Researcher: The starting design is a 65-residue minibinder with this sequence: GDMENKVMIVYMRKQLEQGAPLESMASAVELSKEILAADPDLESPSAKLLQKVVKQVEKYIKENA

Its target is an IrrE N-terminal-like domain-containing protein from Weissella: MIPNNLEEVEALLDMKIYQAGIQLFEDEWESDDPDVAFRTNDDEYLIIMNTNFKTPYTRVHRKAHEFSHTLYSDIQHGEAYHFSPYLRNKDEVVANHGGIKILTEIIYHEMPLEERDWMKFMDVMNLPIEYESIVQECVRTA

Predicted structure:
């Protein structure tokens, strides 16, 4: 069920990004180039998804992570923030949490608590075990 | 650096494709020049390509001003 909804989840995520006034692009960079969030001099935010990015993380999770950067990270003008789930700096911790929170709200906001399966979320999103506590909390409070 | 160069290449190319407002293009050119001025390696492929894209956008602005 959730795999069939990832396209719908991503469409809803894209809608939120557009409603926030953020420009969303795709490009084919090198396979080790991450996805990026960026702030222009005019205080516009960009998200660029690398369609060739070789990573175990799902595209929808990666996009939510970059969107979380635009909302909660203090991006300086002309600075690229990129998908770096392994870094423990403040901005990446905030983006990891914010990305999961955004996705769980999209998926579970109208779902009764007893029907919310945080373990299935982990599986469908292919998330490493380090994400369990964040996912449990975000699913519970969505 | 390299990621900022790549971002601006994508952004300005999209602006050209979509016919973005000239003011937005001029702003992106200004930012690209700041990024290049701070780049530790202007001979890198991304820095060279960004310089080329900047010149393309500047030409477009001049021709459409």

How does the binder sit?

Modeller: Its first helix lies across the target's strands. Binder V7 and M8 meet target F38, while M3, K6 and V10 gather around target W29. Binder E4 hydrogen-bonds to the backbone of target A80, and Y11 to target E44. From the second helix, L31 rests against target F38, T40, N41 and G78. These structures, like every verdict on binding, are computed rather than measured.

Researcher: Is the candidate with K to Y at position 6 and Y to N at position 11 an improvement on the start?

Modeller: No, it's predicted to be a large step backward. The swaps remove K6's salt bridge to target D33 and the ring lying against target F25, T40 and L46. No reliable pose emerges, and either loss could be responsible.

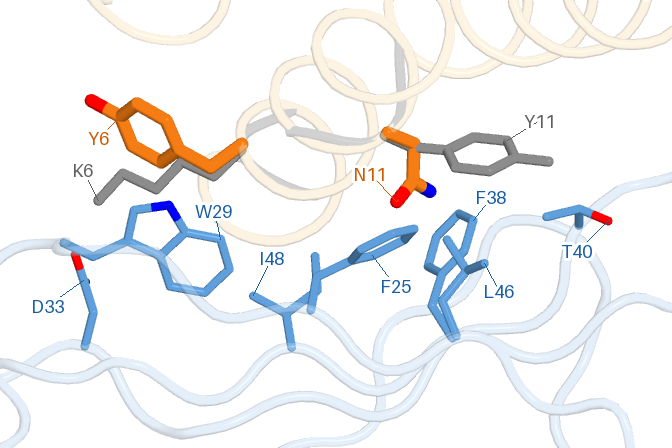
K to Y at position 6 and Y to N at position 11 are overlaid on the earlier pose, with old side chains gray, new ones orange, and target residues including W29, D33 and L46 blue. In every panel, a dashed line is a polar contact in that particular model; the text goes by what most predictions agree on, which may be fewer bonds.

Researcher: Would I regret ordering V to K at position 7 with M to L at position 8?

Modeller: Probably; predicted binding gets far worse, and the binder's placement is uncertain. V7 sits among target V36, F38 and I48, a hydrophobic patch where burying lysine's charge is likely costly.

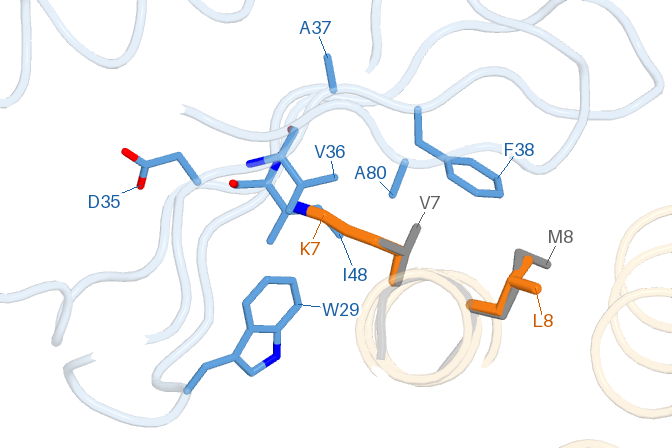
V to K at position 7 and M to L at position 8 are overlaid on the earlier pose, near target V36, F38 and I48.

Researcher: Would E to I at position 4 with V to L at position 7 be worth keeping?

Modeller: No, modelled binding declines sharply, with no dependable pose. Isoleucine's side chain cannot hydrogen-bond to target A80, and leucine, though hydrophobic, may be too bulky for valine's place.

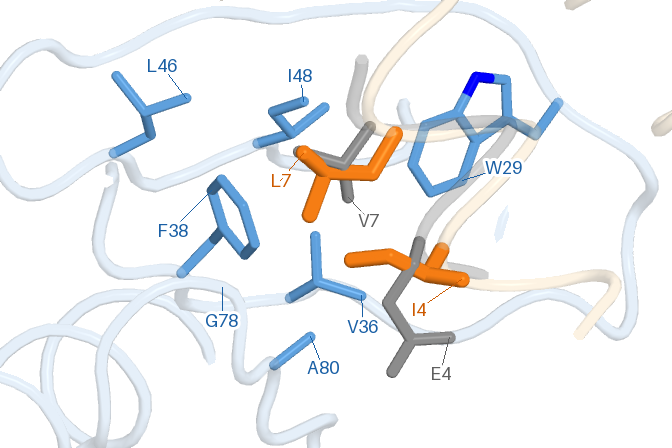
E to I at position 4 and V to L at position 7 appear with target V36, F38 and A80.

Researcher: Does K to Y at position 6 with V to F at position 7 improve on the start?

Modeller: No, the prediction is much worse and the pose unresolved. Tyrosine gives up the charge pairing with target D33, while phenylalanine may crowd target V36, F38 and I48.

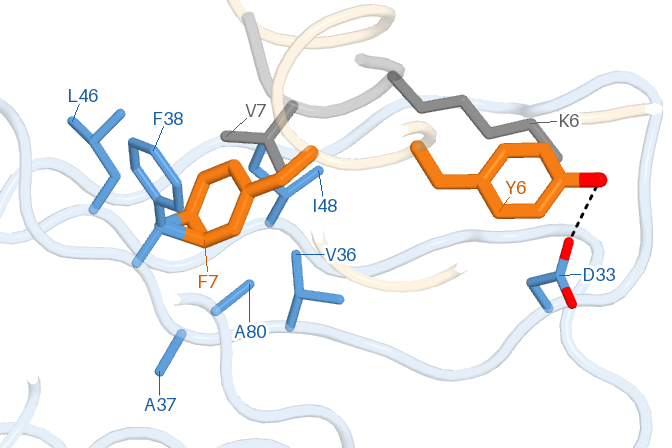
K to Y at position 6 and V to F at position 7 appear with target D33, F38 and I48.

Researcher: Is M to L at position 3 with S to K at position 24 something I'd regret ordering?

Modeller: No, it improves predicted binding. The branched leucine keeps methionine's contacts with target W29 and P34 and also reaches V36, A80 and H82. On the second helix, K24 forms a salt bridge to target E44, where serine has no steady partner. Either could help, and both carry forward in the best design so far.

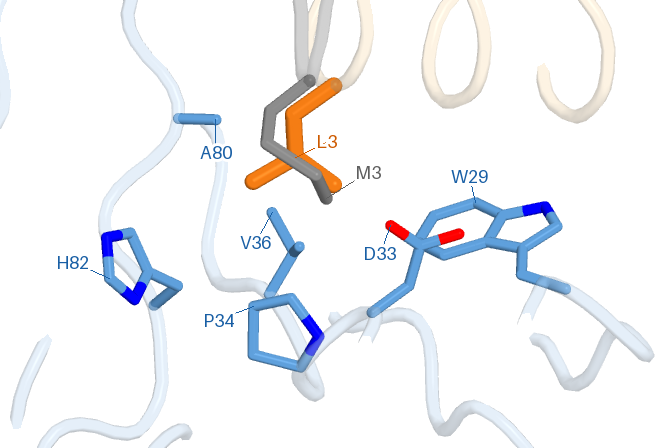
M to L at position 3 appears with target W29, P34, V36 and H82.

Researcher: Would V to N at position 10 with K to N at position 24 be worth adopting?

Modeller: No, computed binding falls steeply. V10 touches target F25, D27, W29 and I48, whereas the polar asparagine retains only W29. The bridge to target E44 also goes, and a new one between binder K14 and target D27 apparently cannot compensate.

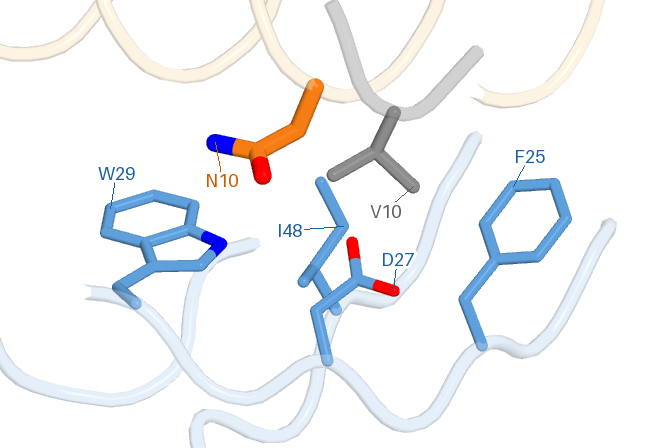
V to N at position 10 appears with target F25, D27, W29 and I48.

Researcher: Is M to A at position 8 with L to K at position 31 an improvement over the best design so far?

Modeller: No, it's a big predicted setback, without a trustworthy pose. Both original side chains cover target F38, so shortening one and charging the other probably strips that ring of hydrophobic partners.

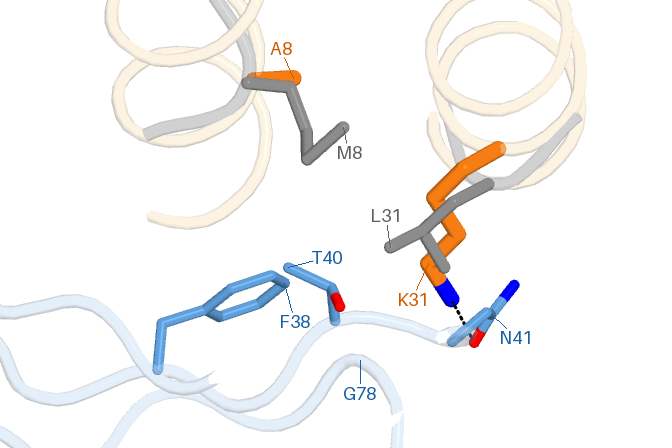
M to A at position 8 and L to K at position 31 appear with target F38, T40 and N41.

Researcher: Would I regret S to V at position 27 with L to A at position 31?

Modeller: Probably; binding is expected to get worse. Valine touches target D42 but loses serine's hydrogen bonds to that loop's N41 and D42. Alanine only grazes target N41, giving up leucine's broad contact. Binder K24 gains a salt bridge to target D42, seemingly too little to offset this.

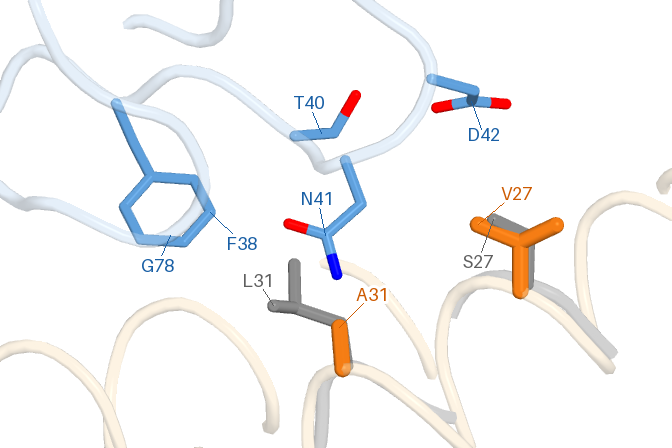
S to V at position 27 and L to A at position 31 appear with target F38, N41 and D42.

Researcher: If V to T at position 7 and D to S at position 39 were adopted, would they be worth keeping?

Modeller: Not especially; predicted binding barely changes, so neither stays. Threonine is about valine's size and keeps target F38 and I48, though not V36, suggesting that some polarity is tolerable here. Binder position 39 lies in a loop, without steady target contact either way.

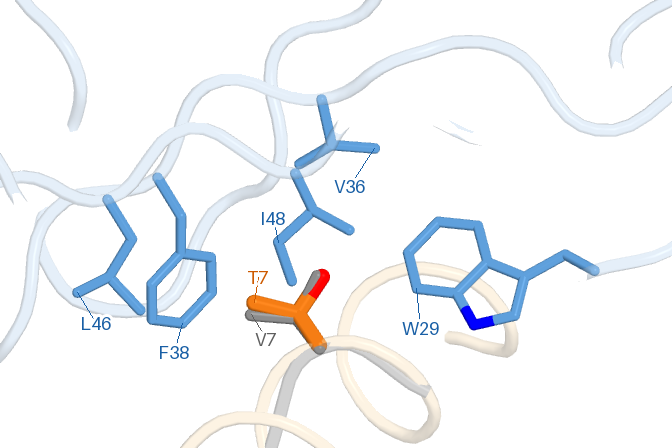
V to T at position 7 appears with target V36, F38 and I48.

Researcher: Is K to R at position 6 with E to N at position 30 an improvement?

Modeller: No, it's a modelled step backward. Arginine keeps the contact with target W29 and the bridge to D33. Binder position 30 loses a faint touch on target N41, and binder L3 leaves target P34, but these small changes don't clearly explain the result.

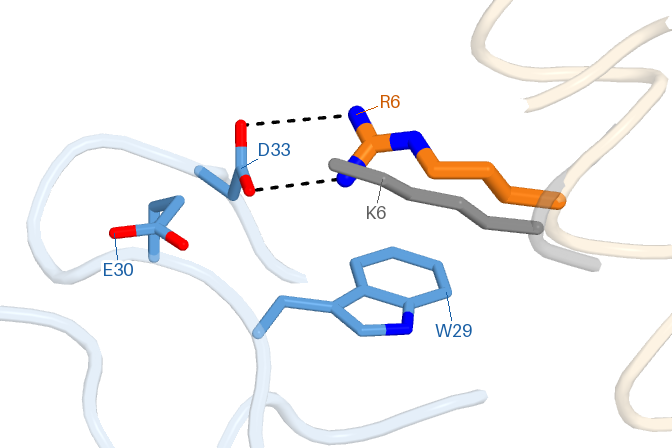
K to R at position 6 appears with target W29, E30 and D33.

Researcher: Would I regret ordering V to A at position 7 with L to N at position 50?

Modeller: No, predicted binding improves, making this the best design so far. Alanine touches only target F38, but binder E4 and I35 now meet that ring too, and E4 gains target E79. Binder L3 loses target W29 and A80. A smaller residue may let the helices settle differently around F38. Position 50, on the third helix, has no steady target contact before or after, yet its contribution can't be separated out.

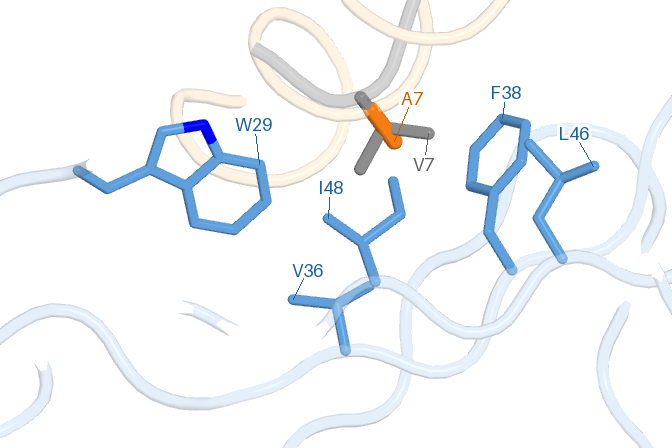
V to A at position 7 appears with target V36, F38 and I48.

Researcher: Would E to S at position 23 with S to A at position 32 be worth keeping?

Modeller: Not especially; computed binding hardly moves, so both are dropped. Neither second-helix position steadily engages the target in either form. Elsewhere, binder I35 gains target G78 while E4 loses target F38.

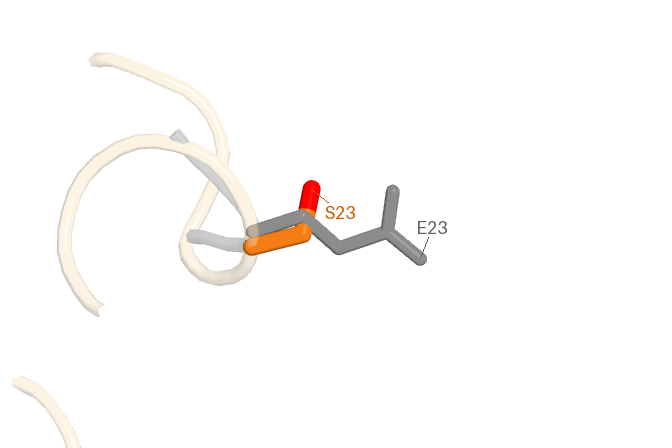
E to S at position 23 appears with no target residue near enough to draw.

Researcher: Does G to K at position 19 with D to E at position 39 beat the best design so far?

Modeller: No, it's predicted to be on par and isn't kept. Both positions sit in binder loops, and neither the old nor the new residues find a lasting partner on the target.

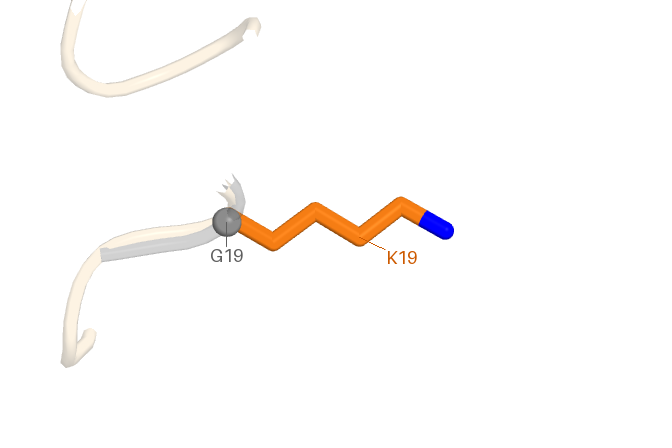
G to K at position 19 appears with no target residue close enough to show.

Researcher: Is Y to L at position 11 with S to D at position 27 an order I'd regret?

Modeller: Probably; modelled binding gets much worse. Leucine touches target F25 but loses tyrosine's contacts with target T40 and L46 and its hydrogen bond to E44. Aspartate replaces serine's hydrogen bonds with a negative charge beside target D42. Repulsion there could help explain why binder L31 also loses target N41 and G78.

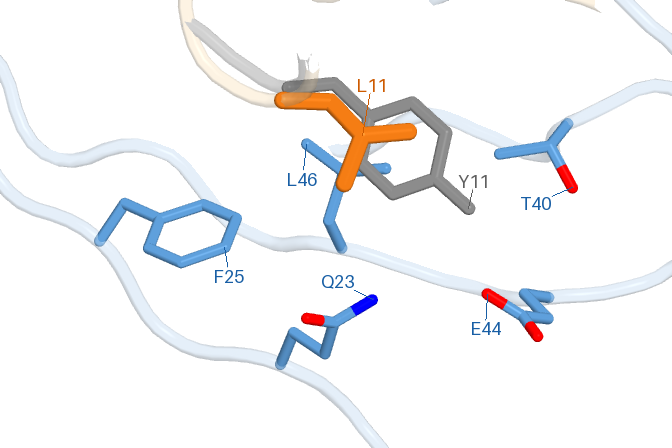
Y to L at position 11 appears with target F25, T40, E44 and L46.

Researcher: Would D to E at position 2 with K to N at position 14 be worth adopting?

Modeller: Not especially; expected binding is about the same, and neither carries forward. Position 2 still holds a negative charge near target D33. Asparagine rests against target F25 as lysine does, so that contact seems not to need a charge.

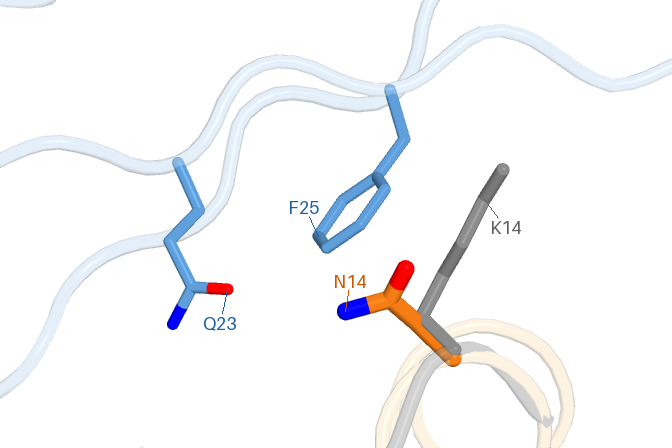
K to N at position 14 appears with target Q23 and F25.

Researcher: Is the candidate with E to A at position 4 and K to R at position 6 an improvement?

Modeller: No, it's a large predicted step backward. Alanine merely brushes target F38, G78 and A80, losing glutamate's hydrogen bond to the A80 backbone. Arginine preserves lysine's contacts, which points toward position 4, although arginine also features in an earlier weaker candidate and may share the blame.

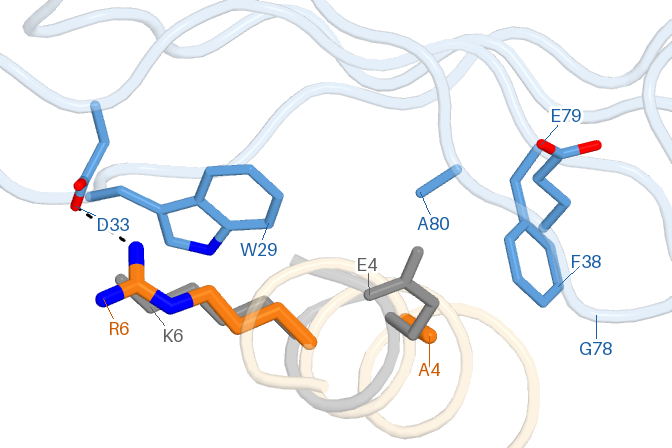
E to A at position 4 and K to R at position 6 appear with target D33, F38 and A80.

Researcher: Would I regret Y to N at position 11 with L to F at position 31?

Modeller: Probably; computed binding is far worse. Phenylalanine meets the same target residues as leucine, while the short asparagine keeps target L46 but loses T40 and the hydrogen bond to E44. Losing tyrosine is the likelier cause, though binder L3 and E4 also shed contacts.

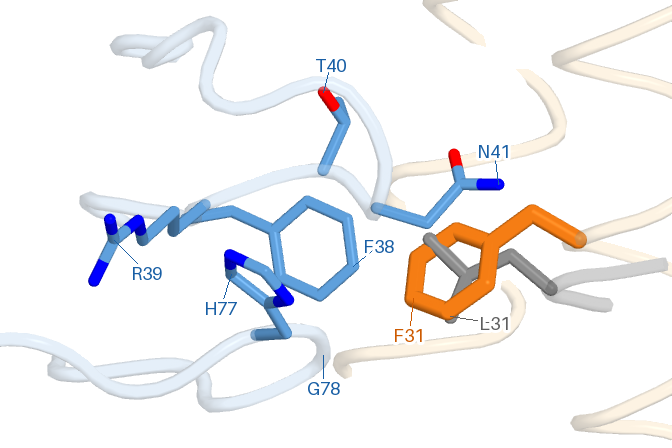
L to F at position 31 appears with target F38, T40, N41 and G78.

Researcher: Would E to G at position 4 with V to Q at position 10 be worth keeping?

Modeller: No, predicted binding drops heavily. Glycine scarcely reaches target F38, loses target E79 and the bond to A80, and may loosen the helix. Glutamine trades contact with target W29 for a hydrogen bond to the backbone of target E26, which doesn't rescue the pair.

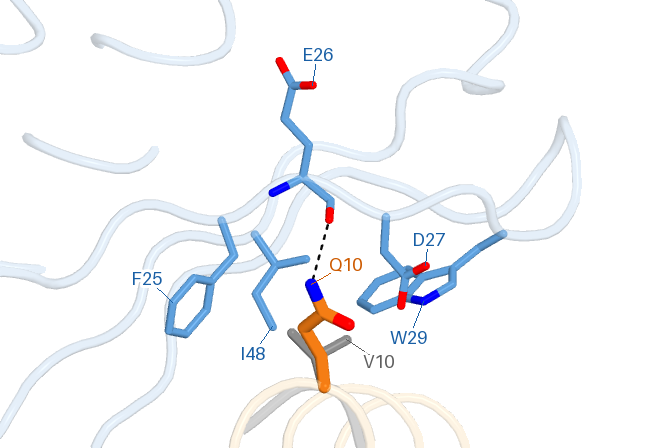
V to Q at position 10 appears with target F25, E26, W29 and I48.

Researcher: Is L to W at position 3 with I to F at position 35 an improvement?

Modeller: No, it's a major step backward in the prediction. Tryptophan lies against target D33 and P34, abandoning V36 and H82. Phenylalanine keeps target F38 and adds G78, but binder E4 loses target F38, E79 and its bond to A80. Either bulky ring could be displacing that glutamate.

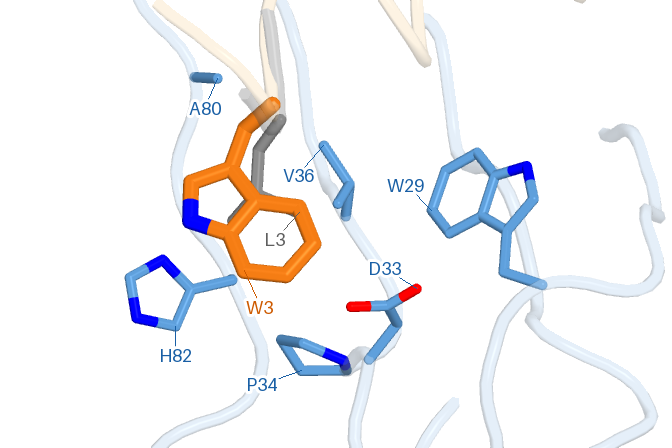
L to W at position 3 appears with target D33, P34, V36 and H82.

Researcher: Which design comes out best overall?

Modeller: The one combining M to L at position 3, V to A at position 7, S to K at position 24 and L to N at position 50. It is predicted to bind far better than the start, with a confidently modelled interface. Its sequence is: GDLENKAMIVYMRKQLEQGAPLEKMASAVELSKEILAADPDLESPSAKLNQKVVKQVEKYIKENA

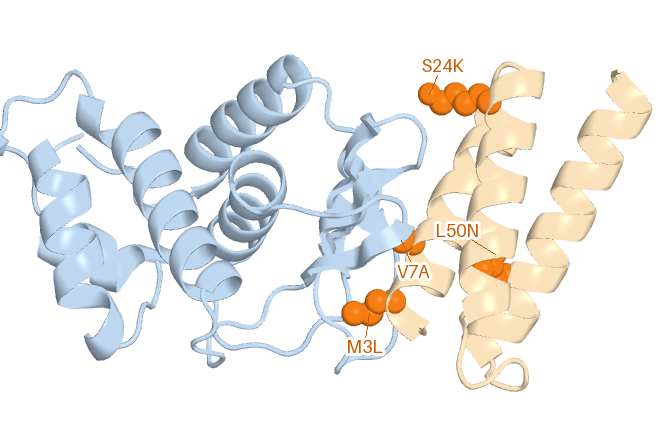
The final complex shows the target in pale blue and the binder in pale orange, with side chains that differ from the start as orange spheres.

Researcher: What does this target want from a binder?

Modeller: The swaps come in pairs, so individual preferences are inferences. The predictions favor hydrophobic cover for target F38 from binder M8, L31 and I35, with a small residue at position 7. They also favor leucine at position 3 against target P34, V36 and H82, and valine at position 10 among target F25, W29 and I48.

Around that core, they favor well-placed polar groups: binder E4 for the backbone of target A80, Y11 and K24 for target E44, K6 for target D33, and S27 for target N41 and D42. Binder positions 2, 14, 19, 23, 32 and 39 appear to tolerate the swaps tried.

The predictions argue against bulk or charge at position 7, large rings at positions 3 and 35 together, polar amides at position 10, and an acid beside target D42. They also discourage trimming binder E4, Y11 or L31, even when a new hydrogen bond or salt bridge appears elsewhere.